# Side-chain substitutions in a nanobody directed at Cas2

The surface that this nanobody covers on the CRISPR-associated endoribonuclease Cas2 is built largely of β-strands, with hydrophobic side chains bordered by polar ones and by the C-terminal tail. The nanobody meets it with all three complementarity-determining regions (CDRs) and part of its framework. All structures and changes in binding described here are computational predictions, not measurements.

Target sequence: MLILVTYDVRTSSIGGTKRLRKVSKICQNYGQRVQNSVFECIVDSAQFTELKYTLEKTIDVQEDSLRFYRLGENHKNKVTHIGTKESIDIEDPLIF

Starting nanobody: QVQLQESGGGVVGPGGSLRLACAFSGRTSGVLVYAWFRQTPGEERDFVAAITVSADRTSYGDFVEGRFTITRDNAKNTVNLQMNFLKPEDTADYYCAALEITPSLGLQAYWGQGTQVTVSS

In silico complex, binder last:
């Protein structure tokens, strides 16, 4: 499946620069950077679960945010959001 | 912004083949992914195939089952969908999409007008 990973790490918060470096390094193990805070990942379901878990454990959910845009495979095209900003429960297909 | 125009739709018998083309123009520098979707009346658009701009990596919807191939032709500025072994269930409007990500709006999709594919005996 193709996953677009976007993140926003609050570098001004305590430990933010360190978290940003960790998030970037984790994403590099699964995919290719295409923008400063955007990675393209081709992964299976097990790898996606691992990526999501590892990133969630790395960010500060009170300061940072993650989004996963999923295309293809056995799921509705879904957006998964973790972290700050008012949680938008986006379970609609990835169609704009 | 990017502009998209689909072509190549038509009527074909079961087991037949069609090749769809999506011509893209305008500003393409922000596009990360080109994709094909399909839609039947009254339903949501279903993901068919995607190809990444950075590495031509591909992904397909499960219903494709190895029958379709997405490719990109940079010389012609097209994204193509080769469809083989077509079934009546493949009857739909097929749409090309270009996907961008911006910091303010997140993922944005730009759509073509669609091309009709009809598979009938």
């Amino acid at each position: 499946m193709l996953i677009l990973v976007t993140y926003d790490v609050r570098t001004s918060s305590i430990g933010g620069t360190k978290r940003l470096r960790k998030v970037s390094k984790i994403c590099q193990n699964y995919g290719q950077r295409v923008q400063n805070s955007v990675f393209e990942c081709i992964v299976d379901s097990a790898q996606f679960t691992e990526l999501k878990y590892t990133l969630e454990k790395t960010i500060d959910v009170q300061e940072d945010s993650l989004r996963f845009y999923r295309l293809g495979e056995n799921h509705k095209n879904k957006v998964t959001h973790i972290g700050t900003k008012e949680s938008i429960d986006i379970e609609d297909p990835l169609i704009f | 912004q990017v502009q998209l125009q689909e072509s190549g739709g038509g009527v074909v018998g079961p087991g037949g083949s069609l090749r769809l083309a999506c011509a893209f123009s305008g500003r393409t520098s922000g596009v990360l992914v080109y994709a094909w979707f399909r839609q039947t009346p009254g339903e949501e658009r279903d993901f068919v195939a995607a190809i990444t701009v950075s590495a031509d990596r591909t992904s397909y919807g499960d219903f494709v089952e190895g029958r379709f191939t997405i490719t990109r032709d940079n010389a012609k500025n097209t994204v193509n969908l080769q469809m083989n072994f077509l079934k009546p269930e493949d009857t739909a409007d097929y749409y090309c999409a270009a996907l961008e990500i911006t910091p303010s709006l997140g993922l944005q999709a730009y759509w073509g007008q669609g091309t009709q594919v009809t598979v009938s005996s």

Residues are numbered sequentially along each chain, not by an antibody scheme. Each mutant carries two nanobody substitutions and is compared with the baseline, the best design up to that point.

## Thr52Arg and Leu107Met

Thr52 in CDR2 rests against Cas2 Leu2 and Glu40. Leu107 in CDR3 packs against Cas2 Tyr69 and Leu94, and its backbone hydrogen-bonds to Tyr69. The mutant is computed to be strongly unfavorable, with no reliable binding pose. Arginine may be too long for the threonine site, though methionine could also be responsible.

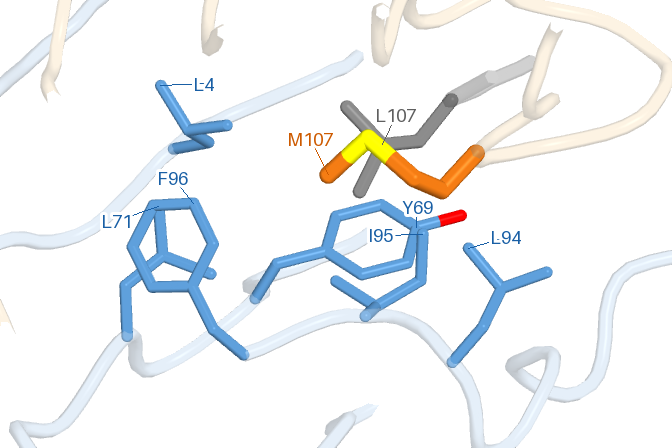
Leu107Met beside Cas2 Tyr69, Leu94 and Phe96, with the old side chain gray, the new one orange and target residues blue. Here and below, any dashes link polar atoms that lie close in one sampled model; the text goes by what most predictions agree on, which may be fewer bonds.

## Ala55Arg and Ser104Gly

Ala55 in CDR2 grazes Cas2 Gln32, while Ser104 in CDR3 has no persistent target contact. This pair is computed to be favorable and becomes the baseline. Arg55 lies against Gln32 and hydrogen-bonds to it, whereas Gly104 stays clear. Arginine's reach toward the amide is a plausible cause, although glycine may also ease the loop's conformation.

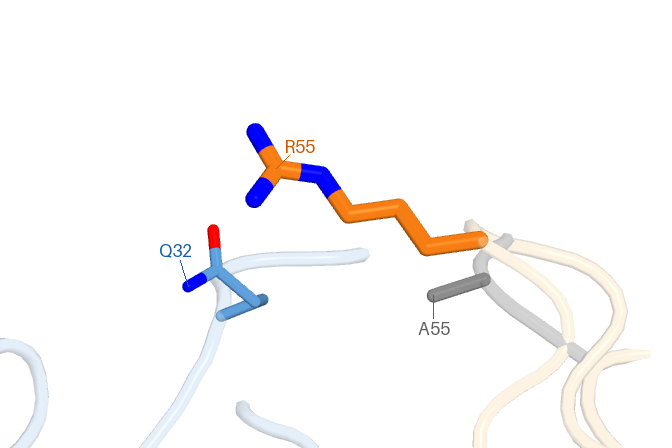
Ala55Arg beside Cas2 Gln32.

## Leu32His and Ser54Met

Leu32 in CDR1 packs against Cas2 Val34. Ser54 in CDR2, initially hydrogen-bonded to Cas2 Glu40, now only brushes that residue and Val34. Replacing both is computed to be highly unfavorable, and the placement becomes uncertain. Polar histidine probably suits valine poorly, and methionine may crowd the same patch.

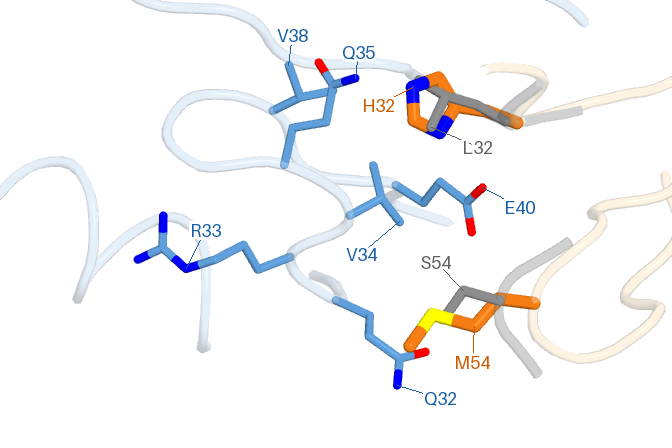
Leu32His and Ser54Met around Cas2 Val34 and Glu40.

## Leu32Asn and Ser54Tyr

The same two neighbors of Cas2 Val34 become asparagine and tyrosine, a change computed to be unfavorable. Asn32 only skims the target's Val34, Gln35 and Glu40, while Tyr54 leans on its Gln32 and Val34. Nanobody Leu107 also loses Cas2 Leu94. The new aromatic contact apparently cannot offset the lost leucine packing.

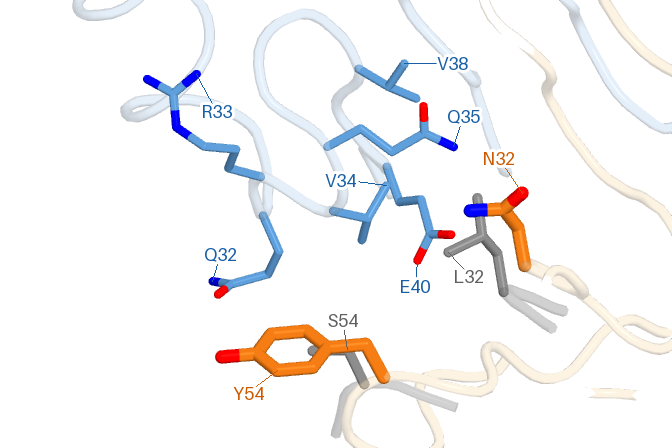
Leu32Asn and Ser54Tyr near Cas2 Gln32, Val34 and Glu40.

## Val33Glu and Ala50Ser

Val33 in CDR1 sits against Cas2 Leu2, which Ala50 in CDR2 touches lightly. The result is computed to be severely unfavorable, without a dependable pose. Both substitutions bring polarity to a hydrophobic patch, and the glutamate may also be repelled by Cas2 Glu40.

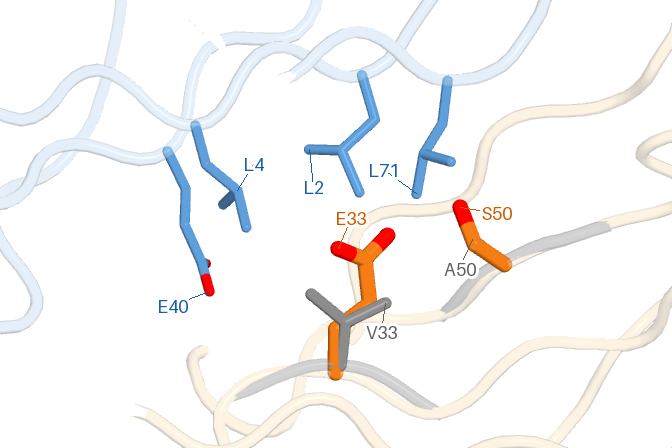
Val33Glu and Ala50Ser, overlaid on the baseline pose, near Cas2 Leu2, Glu40 and Leu71.

## Ser54Gly and Leu99Phe

Ser54 is in slight contact with Cas2 Val34 and Glu40, as is CDR3 Leu99 with Cas2 Leu71. Together the substitutions are computed to be unfavorable. Phe99 packs against the target's Leu71 and Phe96, but Gly54 has no lasting contact and nanobody Leu107 leaves Cas2 Leu94. These losses may outweigh the ring's contribution.

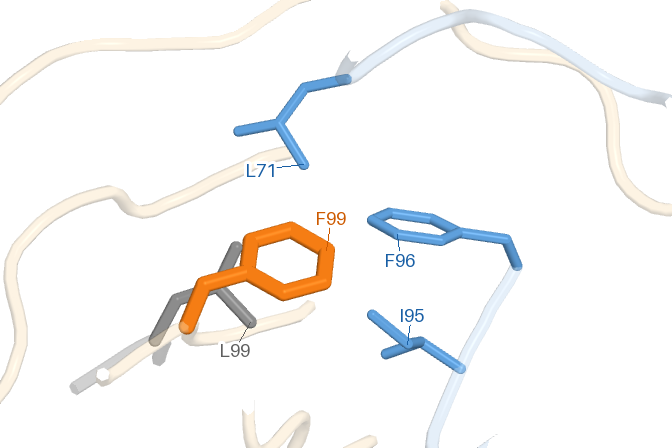
Leu99Phe beside Cas2 Leu71 and Phe96.

## Val33Leu and Ser59Gln

Val33 and CDR2 Ser59 both contact Cas2 Leu2, the serine also hydrogen-bonding to its backbone. Lengthening them is computed to be unfavorable. The pose shifts, taking Leu33 to Cas2 Leu71 and Gln59 to Cas2 Gly72. Nanobody Leu32 gains Cas2 Gln35, but Ile101 loses its hydrogen bond there, and Phe47 and Leu107 lose the target's Leu71 and Leu94, respectively. The longer side chains seem to unseat the nanobody.

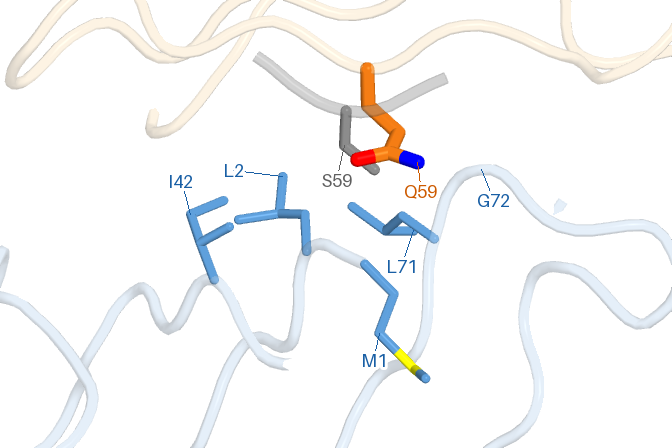
Ser59Gln near Cas2 Leu2 and Gly72.

## Leu32Met and Thr58Lys

Leu32 covers Cas2 Val34, and Thr58 in CDR2 just reaches Cas2 Ile42. This mutant is computed to be unfavorable. Met32 keeps Val34 and adds the target's Val38, while Lys58 remains peripheral. The contacts do not explain the decline.

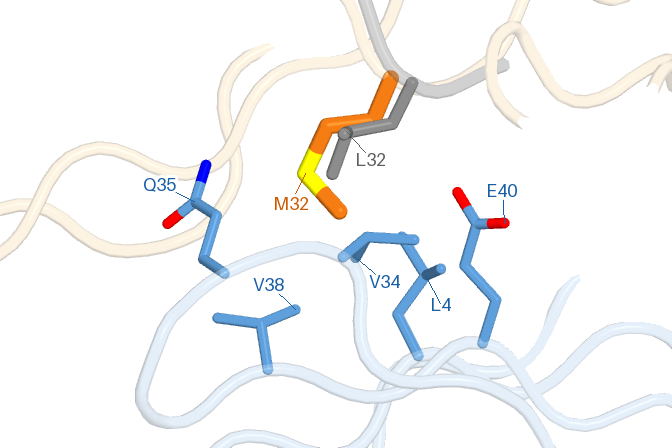
Leu32Met beside Cas2 Val34 and Val38.

## Leu32Gly and Ile101Met

Leu32 contacts Cas2 Val34, while Ile101 in CDR3 nestles among Cas2 Leu4, Thr6, Val38 and Tyr69, with a backbone hydrogen bond to Cas2 Gln35. The exchange is computed to be strongly unfavorable and yields no trustworthy pose. Removing one hydrophobic side chain while making another more flexible probably weakens two anchors at once.

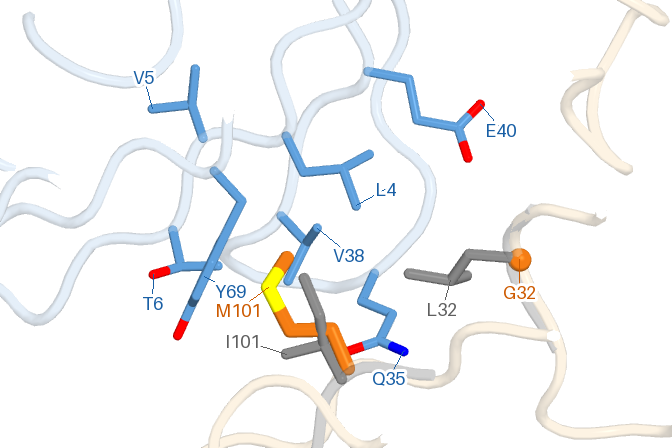
Leu32Gly and Ile101Met, overlaid on the baseline pose, near Cas2 Leu4, Val38 and Tyr69.

## Ser54Ala and Leu107Ile

Ser54 lies loosely by Cas2 Val34 and Glu40, and Leu107 contacts Cas2 Tyr69 and Leu94. Although conservative, the pair is computed to be highly unfavorable, leaving the pose unresolved. Isoleucine's β-branch might disturb the backbone hydrogen bond to Tyr69, but the lost serine hydroxyl could also matter.

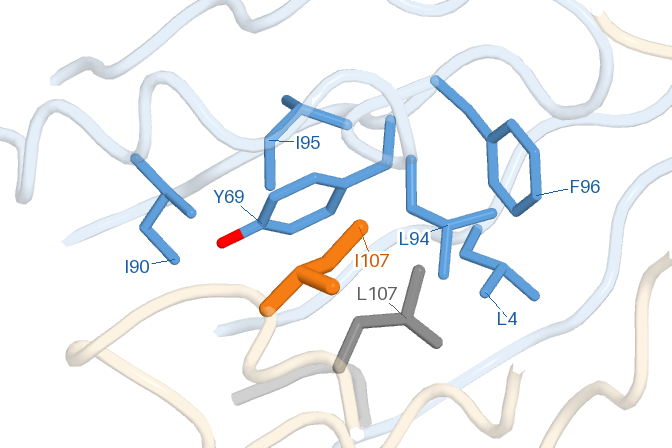
Leu107Ile among Cas2 Tyr69, Leu94 and Phe96.

## Ser54Ile and Ile101Met

Ser54 borders Cas2 Val34, and Ile101 fills the site around Cas2 Leu4 and Val38. The combination is computed to be unfavorable. In a shifted pose, Ile54 packs against Val34, while Met101 keeps the target's Thr6, Val38 and Tyr69 but loses Leu4 and the Gln35 bond. Nanobody Val33 and Trp111 also lose Cas2 Leu2 and Phe96, respectively. Methionine appears to fit less well, yet a pose survives, which implicates Leu32Gly in the earlier, larger decline.

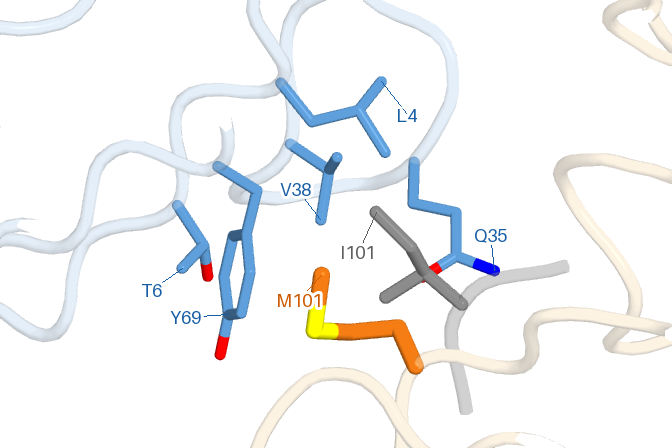
Ile101Met among Cas2 Leu4, Thr6, Val38 and Tyr69.

## Leu99Phe and Gly106Glu

In CDR3, Leu99 grazes Cas2 Leu71, and Gly106 grazes Cas2 Arg67 and Tyr69. These substitutions are computed to be favorable and are carried forward. Phe99 packs against Leu71, while Glu106 stays in light contact. The pose shifts: nanobody Val33 gains Leu71, Leu105 gains Cas2 Ser37 and a backbone hydrogen bond to Tyr69, and Ile101 loses its bond to Cas2 Gln35. Since Phe99 did not bring an improvement alongside Gly54, any benefit probably depends on context.

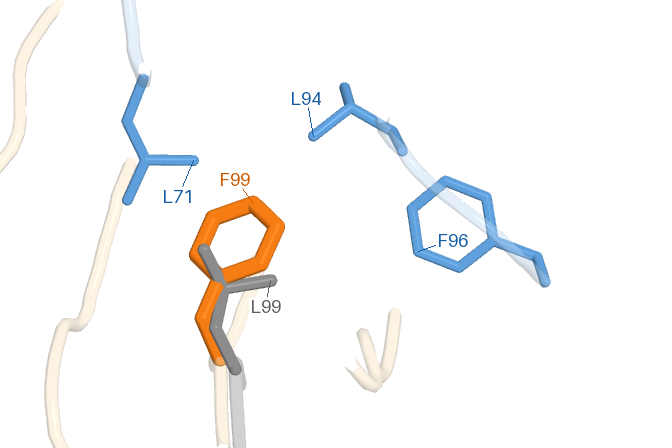
Leu99Phe near Cas2 Leu71, Leu94 and Phe96.

## Thr52Asn and Leu105Phe

Thr52 contacts Cas2 Leu2 and Glu40. Leu105 in CDR3 rests on Cas2 Ser37, its backbone bonded to Cas2 Tyr69. The outcome is computed to be severely unfavorable, with no well-defined pose. Asparagine lacks threonine's methyl group and branched shape, and phenylalanine may strain the loop.

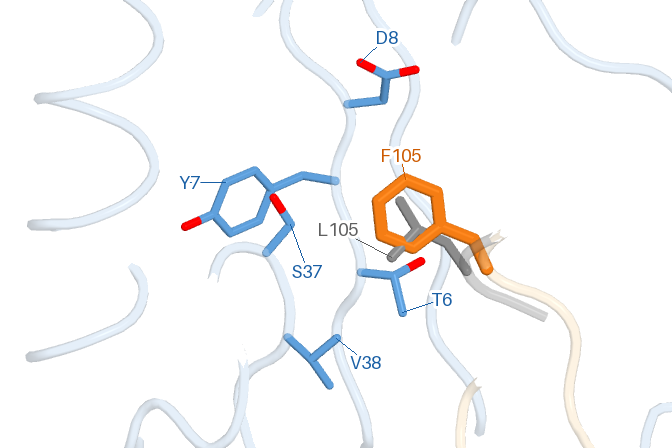
Leu105Phe, overlaid on the baseline pose, near Cas2 Thr6 and Ser37.

## Ser59Thr and Leu105Phe

Ser59 now only brushes Cas2 Met1 and Leu2, and Leu105 again starts against Cas2 Ser37. This pairing is computed to be unfavorable. Thr59 remains marginal, while Phe105 adds Cas2 Thr6 and a backbone hydrogen bond to Cas2 Arg67, so the contacts offer no explanation. Because the ring is accommodated here, Thr52Asn is the likelier cause of the preceding loss of pose.

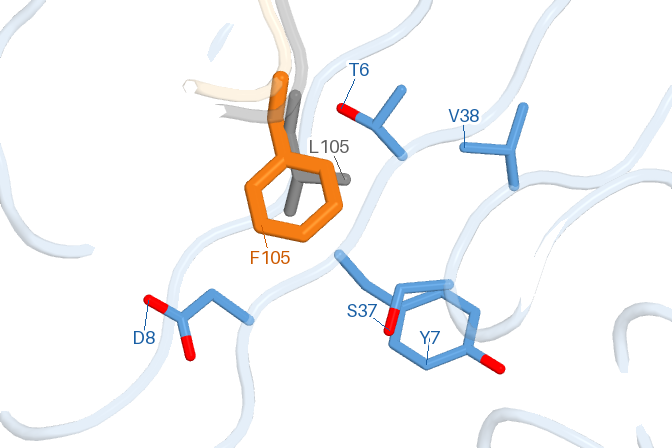
Leu105Phe beside Cas2 Thr6, Asp8 and Ser37.

## Ser54Phe and Arg57Tyr

In CDR2, Ser54 skims Cas2 Gln32, Val34 and Glu40, and Arg57 lies against Cas2 Ile42. Introducing two rings is computed to be unfavorable. Phe54 packs against Val34 and Tyr57 keeps Ile42, but nanobody Phe99 and Glu44 lose Cas2 Leu71 and His75, respectively. Added bulk here may loosen contacts elsewhere.

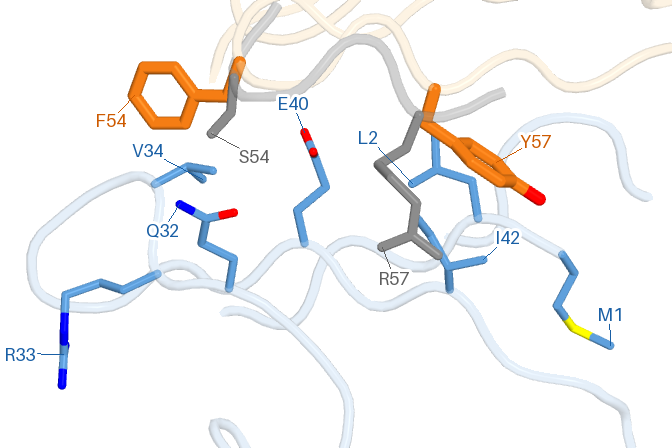
Ser54Phe and Arg57Tyr near Cas2 Val34, Glu40 and Ile42.

## Glu106Leu and Gln108Ile

In CDR3, Glu106 lightly touches Cas2 Arg67 and Tyr69, and Gln108 has no stable partner. The mutant is computed to be favorable and replaces the baseline. Leu106 reaches Cas2 Ile88, and Ile108 meets Cas2 Leu94. Both plausibly bury hydrophobic surface on the C-terminal tail, though their effects cannot be separated.

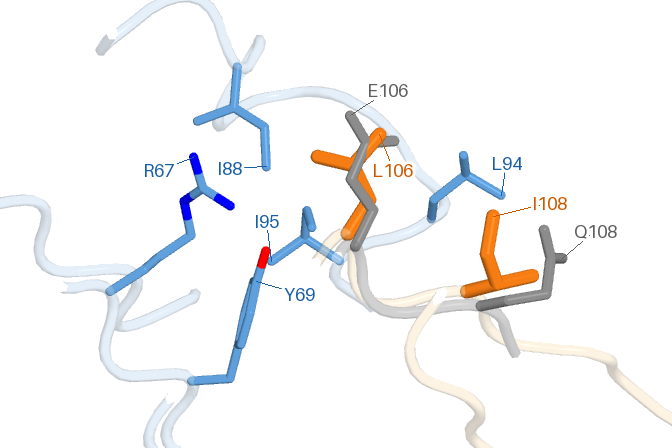
Glu106Leu and Gln108Ile near Cas2 Ile88 and Leu94.

## What the Cas2 surface favors

The best design carries Ala55Arg, Leu99Phe, Ser104Gly, Gly106Leu and Gln108Ile. Its interface is confidently modelled, and its predicted binding is far better than that of the starting nanobody.

Final nanobody: QVQLQESGGGVVGPGGSLRLACAFSGRTSGVLVYAWFRQTPGEERDFVAAITVSRDRTSYGDFVEGRFTITRDNAKNTVNLQMNFLKPEDTADYYCAAFEITPGLLLIAYWGQGTQVTVSS

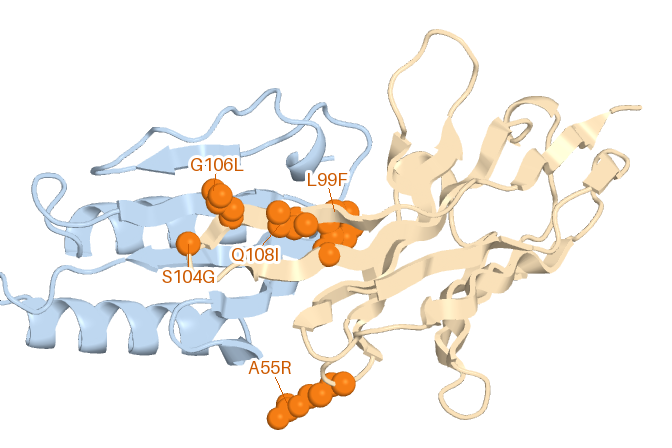
The final complex, with Cas2 pale blue, the nanobody pale orange and side chains that differ from the start as orange spheres.

The predictions favor a hydrophobic CDR3. Ile101 fills the site formed by Cas2 Leu4, Thr6, Val38 and Tyr69, while the backbones of Ile101, Leu105 and Leu107 hydrogen-bond to the target's Gln35, Arg67 and Tyr69. Phe99 covers Cas2 Leu71 and Phe96, and aliphatic residues at nanobody positions 106 to 108 engage the tail.

Elsewhere, the predictions favor Leu32 against Cas2 Val34, compact Val33 and Thr52 against Cas2 Leu2, and a long hydrogen-bond donor, Arg55, toward Cas2 Gln32. Polar replacements at nanobody positions 32, 33 and 52 appear best avoided, as does reshaping Ile101 or Leu107. Every mutant replacing Ser54 is computed to be unfavorable, even with added contacts. Because all substitutions come in pairs, each of these preferences remains an inference.